The target is the polymerase beta nucleotidyltransferase domain-containing protein from *Janthinobacterium svalbardensis*, possibly one domain of it.

Target sequence: MLVNLHKISPLPDEAIEFLEDLSQRDSVETLIIFGSRACGDYEKYSDIDLAVIASSFVKEDWIMLRAKATYDVRVFFRISIVNFLSNPIRLQKRIYENGEIVYEKSKKAIG

Starting binder, 71 residues: NEDEEDEDDREYIRRERRDDARYLQKLLEEKFGMKDIVSDAELLAAIRRIMVEYGFKDFLEAIDFILRPPQ

Predicted complex (target, then binder):
């Protein structure tokens, strides 16, 4: 379930659908919206910067995800996918500091 | 210097896109003999050629086919 959407610039319905579909994958751990939409400095059709934490994704998973964001989303702007964990710690910190978490996988209770 | 750090951060983000392109170019050359793919426009044209030749309905199916391991 997506969270904190009220804290960022409004997303088009197609972007929300993309995020919901992505969050349903068990391998996706965290989604962070960052850049202009997260810090209130936005235009209606600005690119959506999305950092994805998915430690089990292999190279082909990232290529397909970025391709889907480019070619399957039917909006007037782009969703830019960032592999959070492959980036240096400095960039990771800036994404957390300037971004907003919109999905975080819950820890499973141990039964 | 924060402005220099911002430019470095954006370069790391752009690097991911270039890595995807290089990987696809490599596979197109190795699997389909398509050489001299240098620009993004040439890469897109090559993927479209695969899409048309194999009858895929969109780029995503063609890219998935290019990425599959050989039989």
């Amino acid at each position: 379930m997506l969270v904190n959407l009220h804290k960022i610039s409004p997303l088009p319905d197609e972007a929300i659908e993309f995020l919901e579909d992505l969050s349903q994958r068990d391998s996706v751990e965290t989604l962070i919206i960052f850049g202009s939409r997260a810090c209130g400095d936005y235009e209606k059709y600005s690119d959506i910067d999305l950092a994805v934490i998915a430690s089990s994704f292999v190279k082909e998973d990232w290529i397909m995800l970025r391709a889907k964001a480019t070619y399957d989303v039917r909006v007037f702007f782009r969703i830019s996918i960032v592999n959070f964990l492959s980036n240096p710690i400095r960039l990771q910190k800036r994404i957390y500091e300037n971004g907003e978490i919109v999905y975080e996988k819950s820890k499973k209770a141990i039964g | 210097n924060e402005d220099e750090e911002d430019e470095d951060d954006r370069e790391y983000i752009r690097r991911e896109r270039r890595d995807d392109a290089r990987y696809l170019q490599k596979l197109l050359e190795e699997k389909f003999g398509m050489k001299d793919i240098v620009s993004d426009a040439e890469l897109l044209a090559a993927i479209r050629r695969i899409m048309v030749e194999y009858g895929f309905k969109d780029f995503l199916e063609a890219i998935d086919f290019i990425l599959r391991p050989p039989q």

The binder covers a mixed site. One part is greasy and lined by target residues I63, M64, A67 and Y71; another is basic, with R66, R90 and R94. Target strand residues F34, S80 and V82 lie between charged and nonpolar neighbours. The binder's long, acidic helix 1 faces the arginines, S80 and, at its far end, K59, E60 and I63. Helix 3 covers M64, A67, K68 and Y71, while L44 on helix 2 also touches Y71. All structures and binding outcomes here are computed, and none has been measured. Each mutant is made from the running best, which at first is the starting binder.

The first mutant is Y23R+D64Q. Binder Y23, on helix 1, packs on target K59 and I63 and hydrogen-bonds to E60; D64, on helix 3, packs on M64. This mutant is predicted to bind less tightly than the running best, which stays as it was. R23 forms a salt bridge with E60 but no longer packs on K59, perhaps because two positive charges sit poorly together. Q64 still packs on M64.

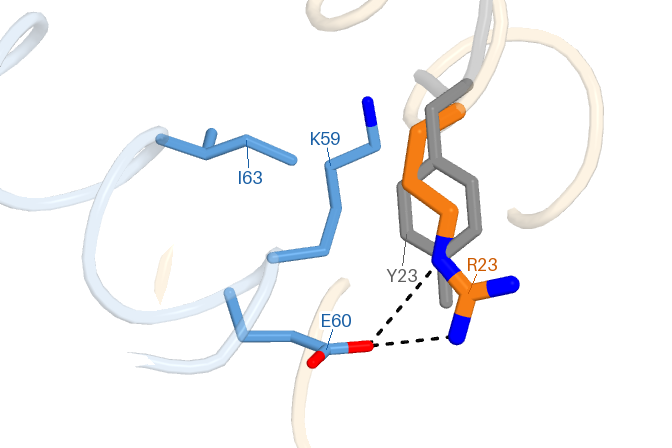
Y23R near target K59, E60 and I63, with the old side chain gray, the new one orange and the target blue. Each close-up shows one of several predicted models, with close polar atoms joined by dashes; some don't hold up in repeat predictions, and the text doesn't count them.

The next mutant is L60Y+I63F, both on helix 3. L60 packs on target M64, A67, K68 and D72, and I63 packs on M64. As a result of the two swaps, predicted affinity drops sharply, and neither is kept. The model gives no trustworthy placement for this mutant, so there are no contacts to interpret; added bulk in a filled patch is one possible cause.

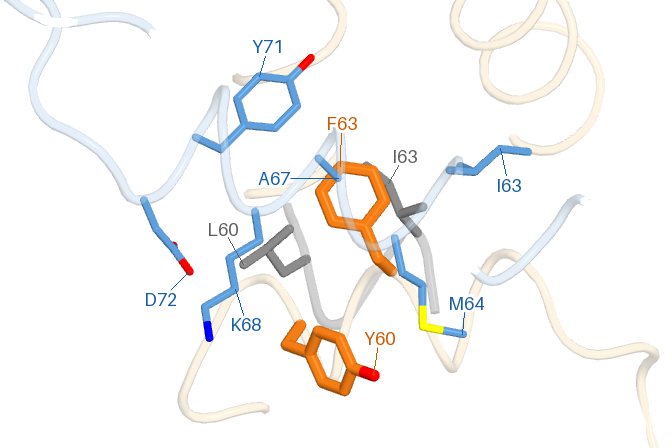
L60Y and I63F near target M64, A67, K68 and Y71.

Then comes F59P+D64N, also on helix 3. F59 packs on target Y71 and D64 on M64. The mutant is thought to leave the binder just as able to bind the target, and the running best is unchanged. P59 loses steady contact with the target, while N64 still packs on M64. The F59 contact may therefore contribute little, though N64 could be masking a loss.

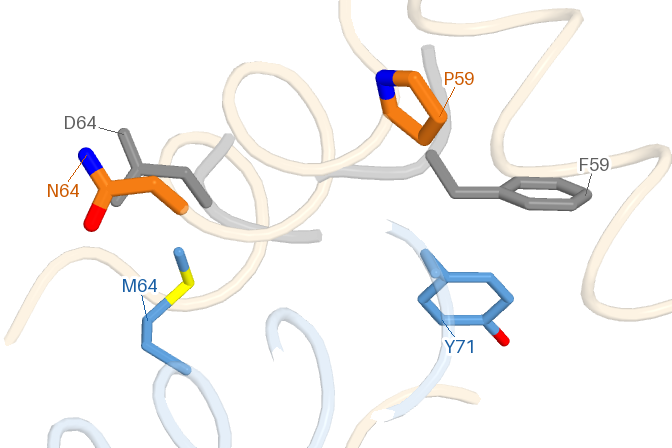
F59P and D64N near target Y71 and M64.

D6Q+I63W changes both helices. D6, on helix 1, forms a salt bridge with target R94; I63 packs on M64. With these swaps, the binder is expected to bind less tightly, so they are dropped. W63 reaches more of the target, touching I63, M64, A67 and Y71, but Q6 only packs on R94 and binder R17 loses its hydrogen bond to S80. The lost charge pairing may outweigh the added greasy contact.

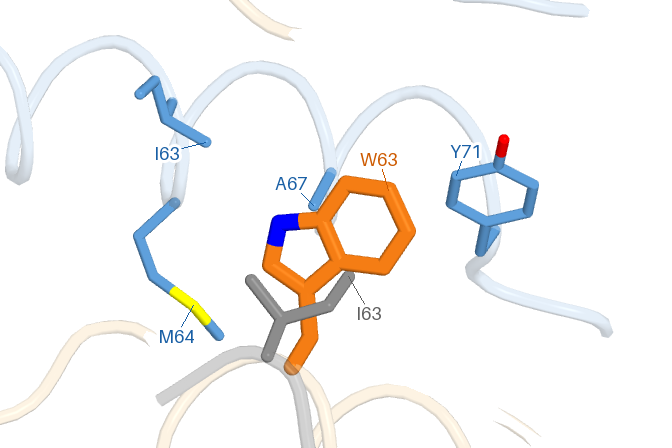
I63W near target I63, M64, A67 and Y71.

R17H+L67F follows. R17, on helix 1, hydrogen-bonds to target S80; L67, near the end of helix 3, packs on E60, I63 and M64. This mutant is predicted to bind less tightly than the running best, which remains in place. F67 keeps all three contacts, whereas H17 packs on R66 and S80 without the hydrogen bond, a likely part of the cost.

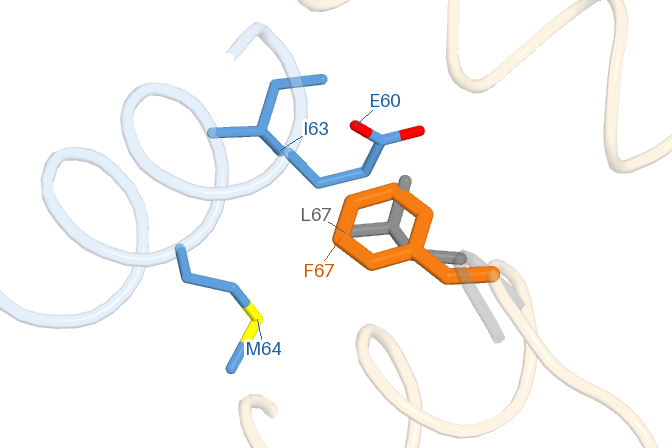
L67F near target E60, I63 and M64.

R17I+D20W removes two charges from helix 1. R17 hydrogen-bonds to target S80, and D20 packs on I63 and R66 while forming a salt bridge with R66. As a result, predicted affinity falls by a large margin, and the swaps are discarded. Placement is again unreliable, so contacts cannot show why; neither new side chain can replace the lost charge.

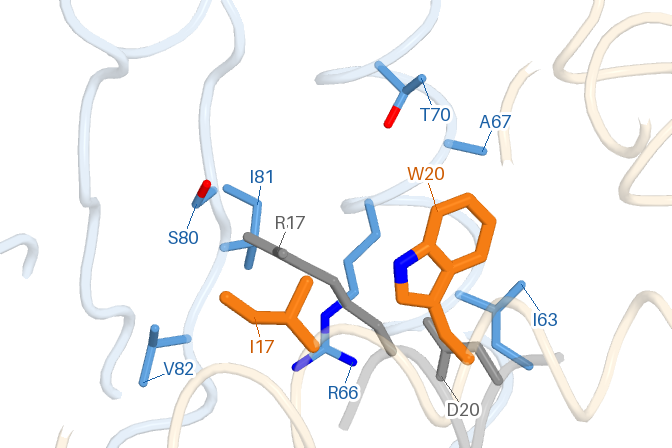
R17I and D20W near target S80, I63 and R66.

D9E+E16Q stays on helix 1. D9 forms salt bridges with target R90 and R94 and packs on L91. E16 pairs with R66 and hydrogen-bonds to S86, N87 and the backbone of N83. The mutant is thought to be just as able to bind the target, and the running best stands. E9 keeps R94 and touches F34, but Q16 retains only the N83 bond. The contacts don't clearly explain why so many losses cost so little.

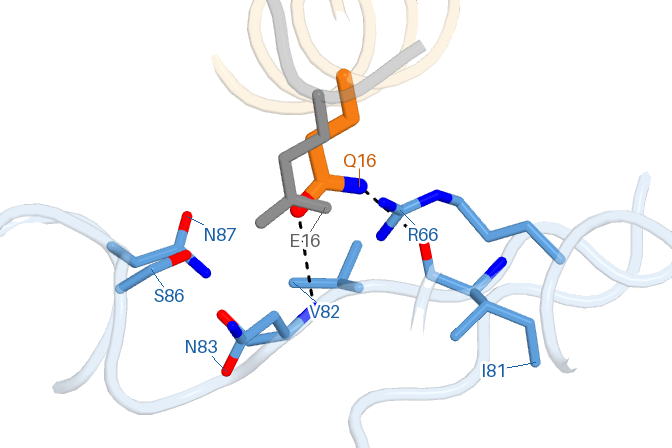
E16Q near target R66, N83, S86 and N87.

E5S+Y23L trims two contacts on helix 1. E5 packs on target R90; Y23 packs on K59 and I63 and hydrogen-bonds to E60. With these swaps, the binder is expected to bind less tightly, and neither is carried forward. S5 makes only slight contact with R94, L23 only grazes K59 and I63, and R17 loses its bond to S80. The smaller, less polar side chains probably leave too little behind.

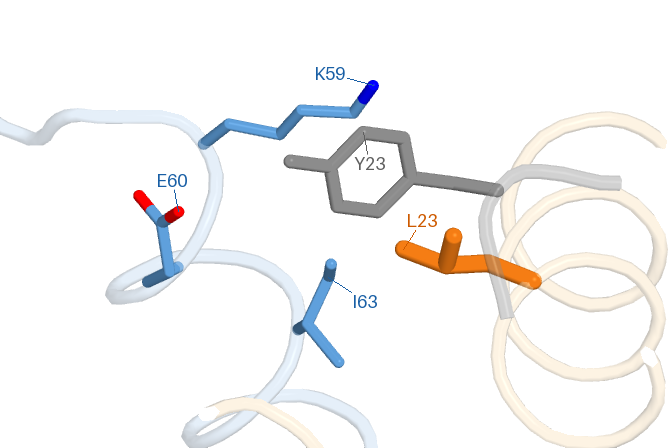
Y23L near target K59, E60 and I63.

D9L+Y12I puts two nonpolar residues on helix 1. D9 pairs with target R90 and R94 and packs on L91, while Y12 packs on P88. This mutant is predicted to bind more tightly than the running best and replaces it. L9 packs on L91 and I95, I12 lightly touches N87 and L91, and binder E2 now forms a salt bridge with R94. Leucine probably suits its greasy neighbours, though the two swaps are not separated.

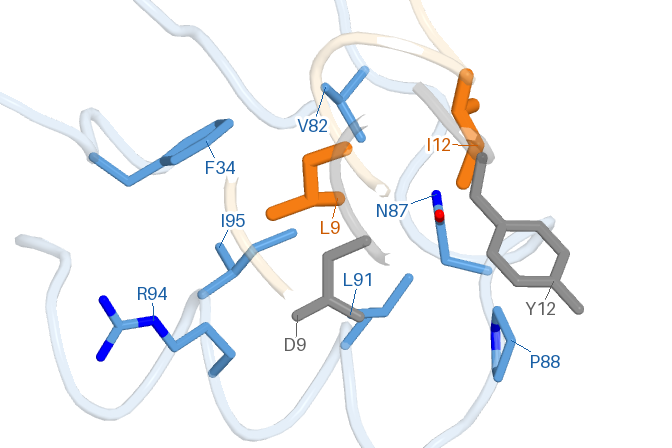
D9L and Y12I near target L91, I95, R94 and P88.

E16D+Y23Q is next. In the running best, E16 packs on target R66 and forms a salt bridge with it; Y23 packs on K59 and I63 and hydrogen-bonds to E60. As a result of the pair, predicted affinity increases, and both swaps are kept. D16 preserves the R66 contacts, and Q23 still packs on K59 and I63 but loses the E60 bond. The listed contacts show no gain that would explain the result.

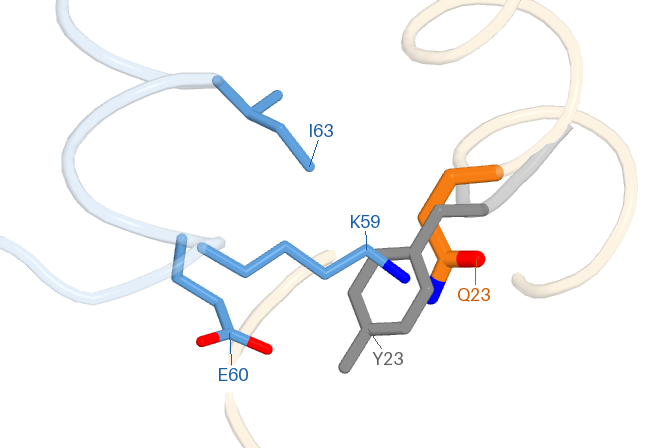
Y23Q near target K59, E60 and I63.

I12Y+D16E restores two starting residues. I12 lightly touches target N87 and L91, and D16 pairs with R66. The mutant is thought to be far less able to bind the target, so I12 and D16 stay. Y12 gains a hydrogen bond to S86 and packs on N87, while E16 keeps R66. Contacts alone would not suggest such a large loss.

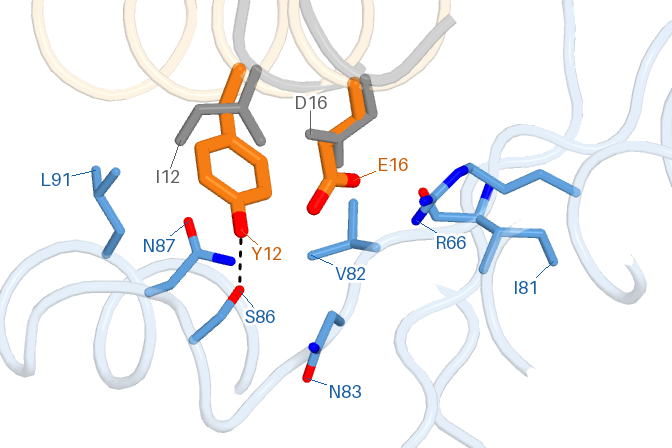
I12Y and D16E near target R66, S86, N87 and L91.

E5D+D64P comes next. E5 packs on target L91 and R94, and D64 packs on M64. With these swaps, the binder is expected to bind less tightly, and the running best stays. D5 keeps its contacts and adds a salt bridge with R90, while P64 still packs on M64. Since proline fits poorly within a helix, P64 is a possible culprit.

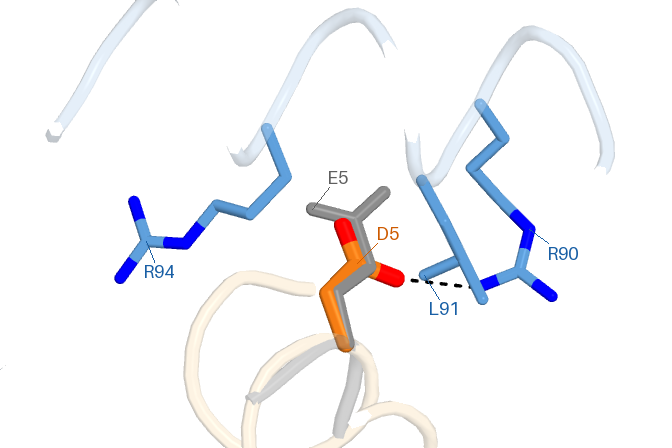
E5D near target R90, L91 and R94.

I13V+L44I makes two small nonpolar changes. I13, on helix 1, packs on target S80 and V82; L44, on helix 2, packs on Y71. This mutant is predicted to bind about as tightly as the running best, which is kept. V13 loses V82 but holds S80, and I44 still packs on Y71, so similar greasy side chains seem interchangeable here.

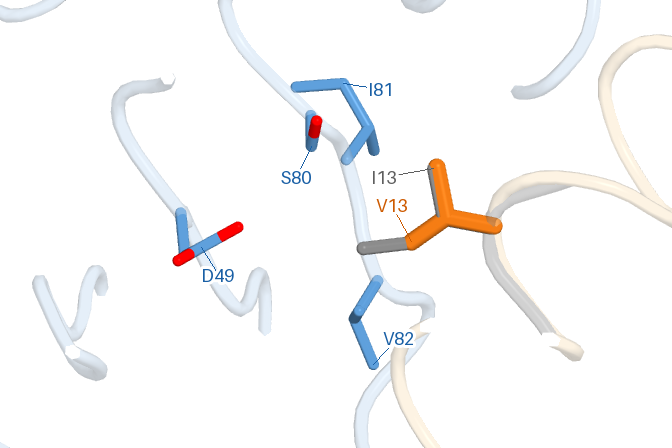
I13V near target S80 and V82.

E5D+I63K pairs a familiar swap with a new charge on helix 3. E5 packs on target L91 and R94; I63 packs on M64 and Y71. As a result, predicted affinity falls heavily, and neither swap is kept. D5 again pairs with R90, and K63 forms a salt bridge with D61, but the binder shifts and L60 loses A67 and K68. A charge in this greasy patch is the likely problem.

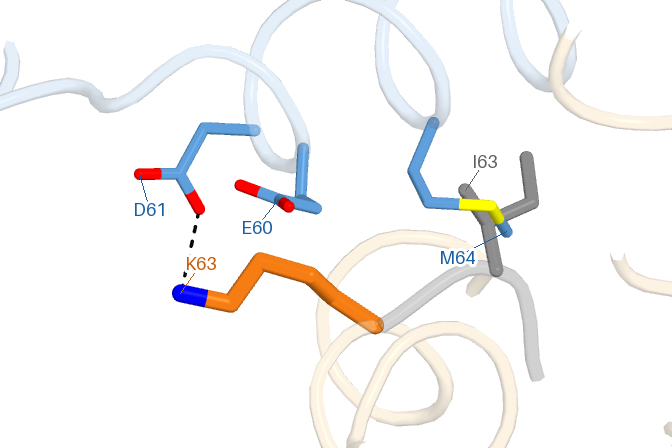
I63K near target E60, D61 and M64, with the old binder laid onto the new pose.

Q23Y+L60T returns tyrosine to helix 1 and puts a polar residue on helix 3. Q23 packs on target K59 and I63; L60 packs on A67, K68 and D72. The mutant is thought to be better able to bind the target and becomes the running best. Y23 regains its bond to E60, while T60 adds Y71 and a hydrogen bond to D72. Both polar gains may help, but their shares are unknown.

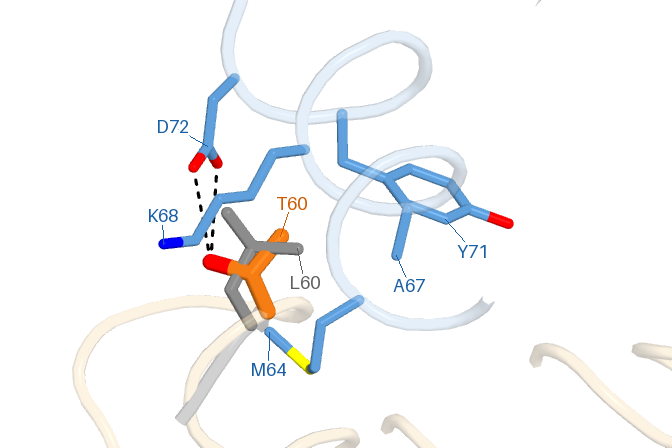
L60T near target A67, K68, Y71 and D72.

L9P+D16E returns to helix 1. L9 packs on target L91 and I95, and D16 pairs with R66. With these swaps, the binder is expected to bind less tightly, so neither is kept. E16 keeps R66 and gains hydrogen bonds to S86 and the backbone of N83, but P9 loses I95 and binder E2 loses R94. Proline's poor fit within a helix may be to blame.

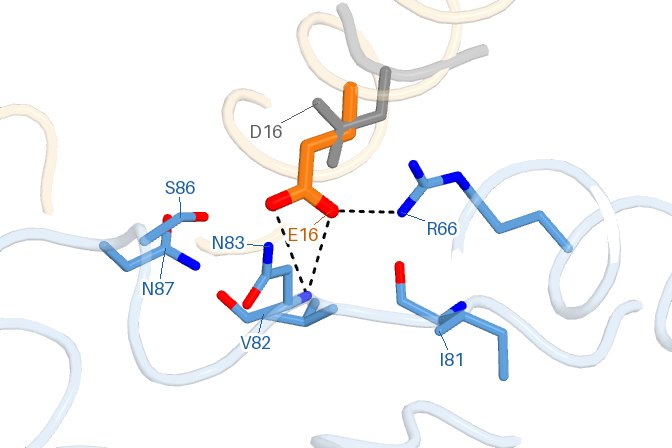
D16E near target R66, N83 and S86.

E5Y+D64R follows. E5 packs on target L91 and R94, and D64 packs on M64. This mutant is predicted to bind less tightly than the running best, which does not change. Y5 keeps only R94, both E2 and D6 lose their salt bridges with R94, and R64 sits near K68. Lost charge pairing and new repulsion both plausibly contribute.

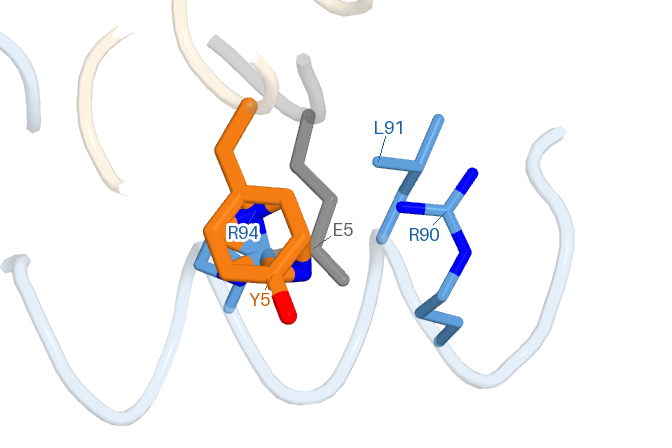
E5Y near target R90, L91 and R94.

R17L+D20E alters the middle of helix 1. R17 hydrogen-bonds to target S80 and packs on R78 despite their like charges; D20 packs on I63 and R66 and pairs with R66. As a result, predicted affinity decreases, and the swaps are rejected. E20 keeps its contacts and adds W62, but L17 loses S80 and R78 and packs on R66 instead. The lost polar contact at S80 is a likely cause.

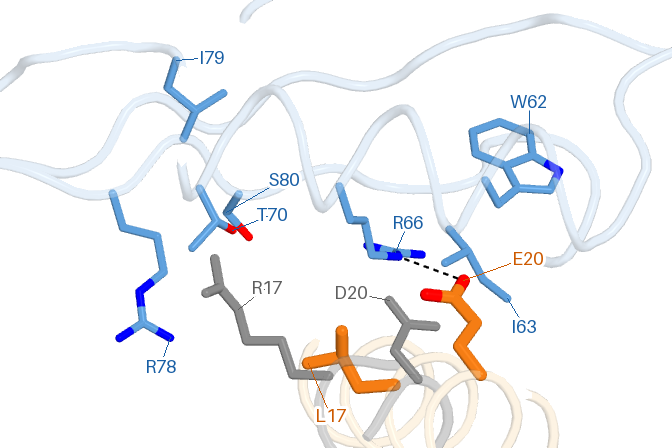
R17L and D20E near target R78, S80, I63 and R66.

D16A+T60L removes polar groups from both helices. D16 packs on target R66 and pairs with it; T60 packs on A67, K68, Y71 and D72 and hydrogen-bonds to D72. The mutant is thought to be less able to bind the target, and the running best stands. A16 only packs on R66, while L60 loses Y71 and D72. Losing a salt bridge and a hydrogen bond fits the decline.

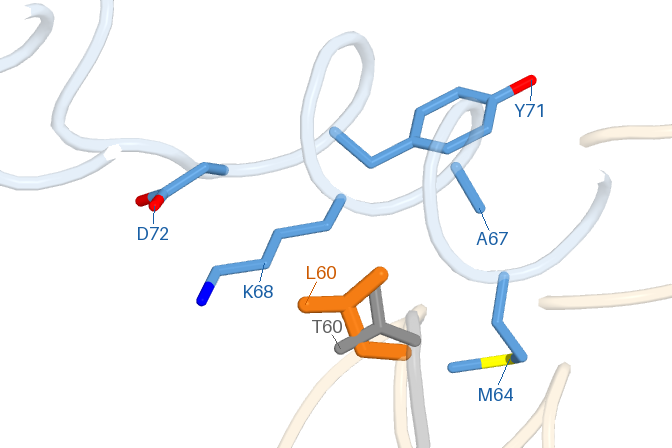
T60L near target A67, K68, Y71 and D72.

The overall best is therefore the Q23Y+L60T mutant. It differs from the start by D9L, Y12I, E16D and L60T, with Y23 restored, and its predicted affinity is far higher.

Final binder: NEDEEDEDLREIIRRDRRDDARYLQKLLEEKFGMKDIVSDAELLAAIRRIMVEYGFKDFTEAIDFILRPPQ

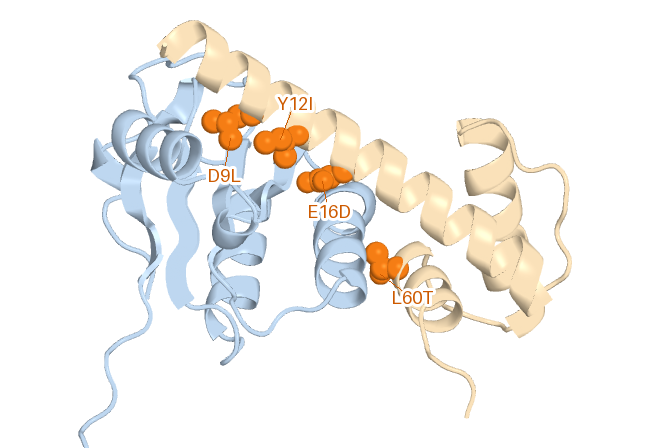
The whole final complex, with the target pale blue, the binder pale orange and the changed side chains as orange spheres.

Taken together, the predictions favor a binder that matches each part of this target separately. Against target R66, R90 and R94, helix 1 wants acids: E2, D6, D8, D16 and D20 all form salt bridges there in the final model. E5 is best left alone, since every mutant that changes it is predicted to do worse, though always with a second swap. Acid is not needed everywhere, however: L9 sits among L91 and I95, and it arrived with I12 in a mutant predicted to improve.

At position 17, arginine looks worth keeping for its bond to S80; histidine, isoleucine and leucine all appear in weaker mutants. Position 23 seems to accept tyrosine or glutamine, whereas arginine and leucine come with losses. Position 13 probably needs only a modest nonpolar side chain.

On helix 3, I63 should stay nonpolar and moderate in size near M64, A67 and Y71: phenylalanine, tryptophan and lysine all occur in weaker mutants. T60 suits the edge of that patch, where it can also bond to D72. L67 covers E60, I63 and M64, and the larger phenylalanine offers no visible gain. Position 64 is best kept free of positive charge near K68, while F59 may be more open to change.

The main things to avoid are proline at position 9, lysine in the greasy patch and the loss of acids facing the arginines. Because every mutant carries two swaps, these remain leanings rather than proven effects of single residues.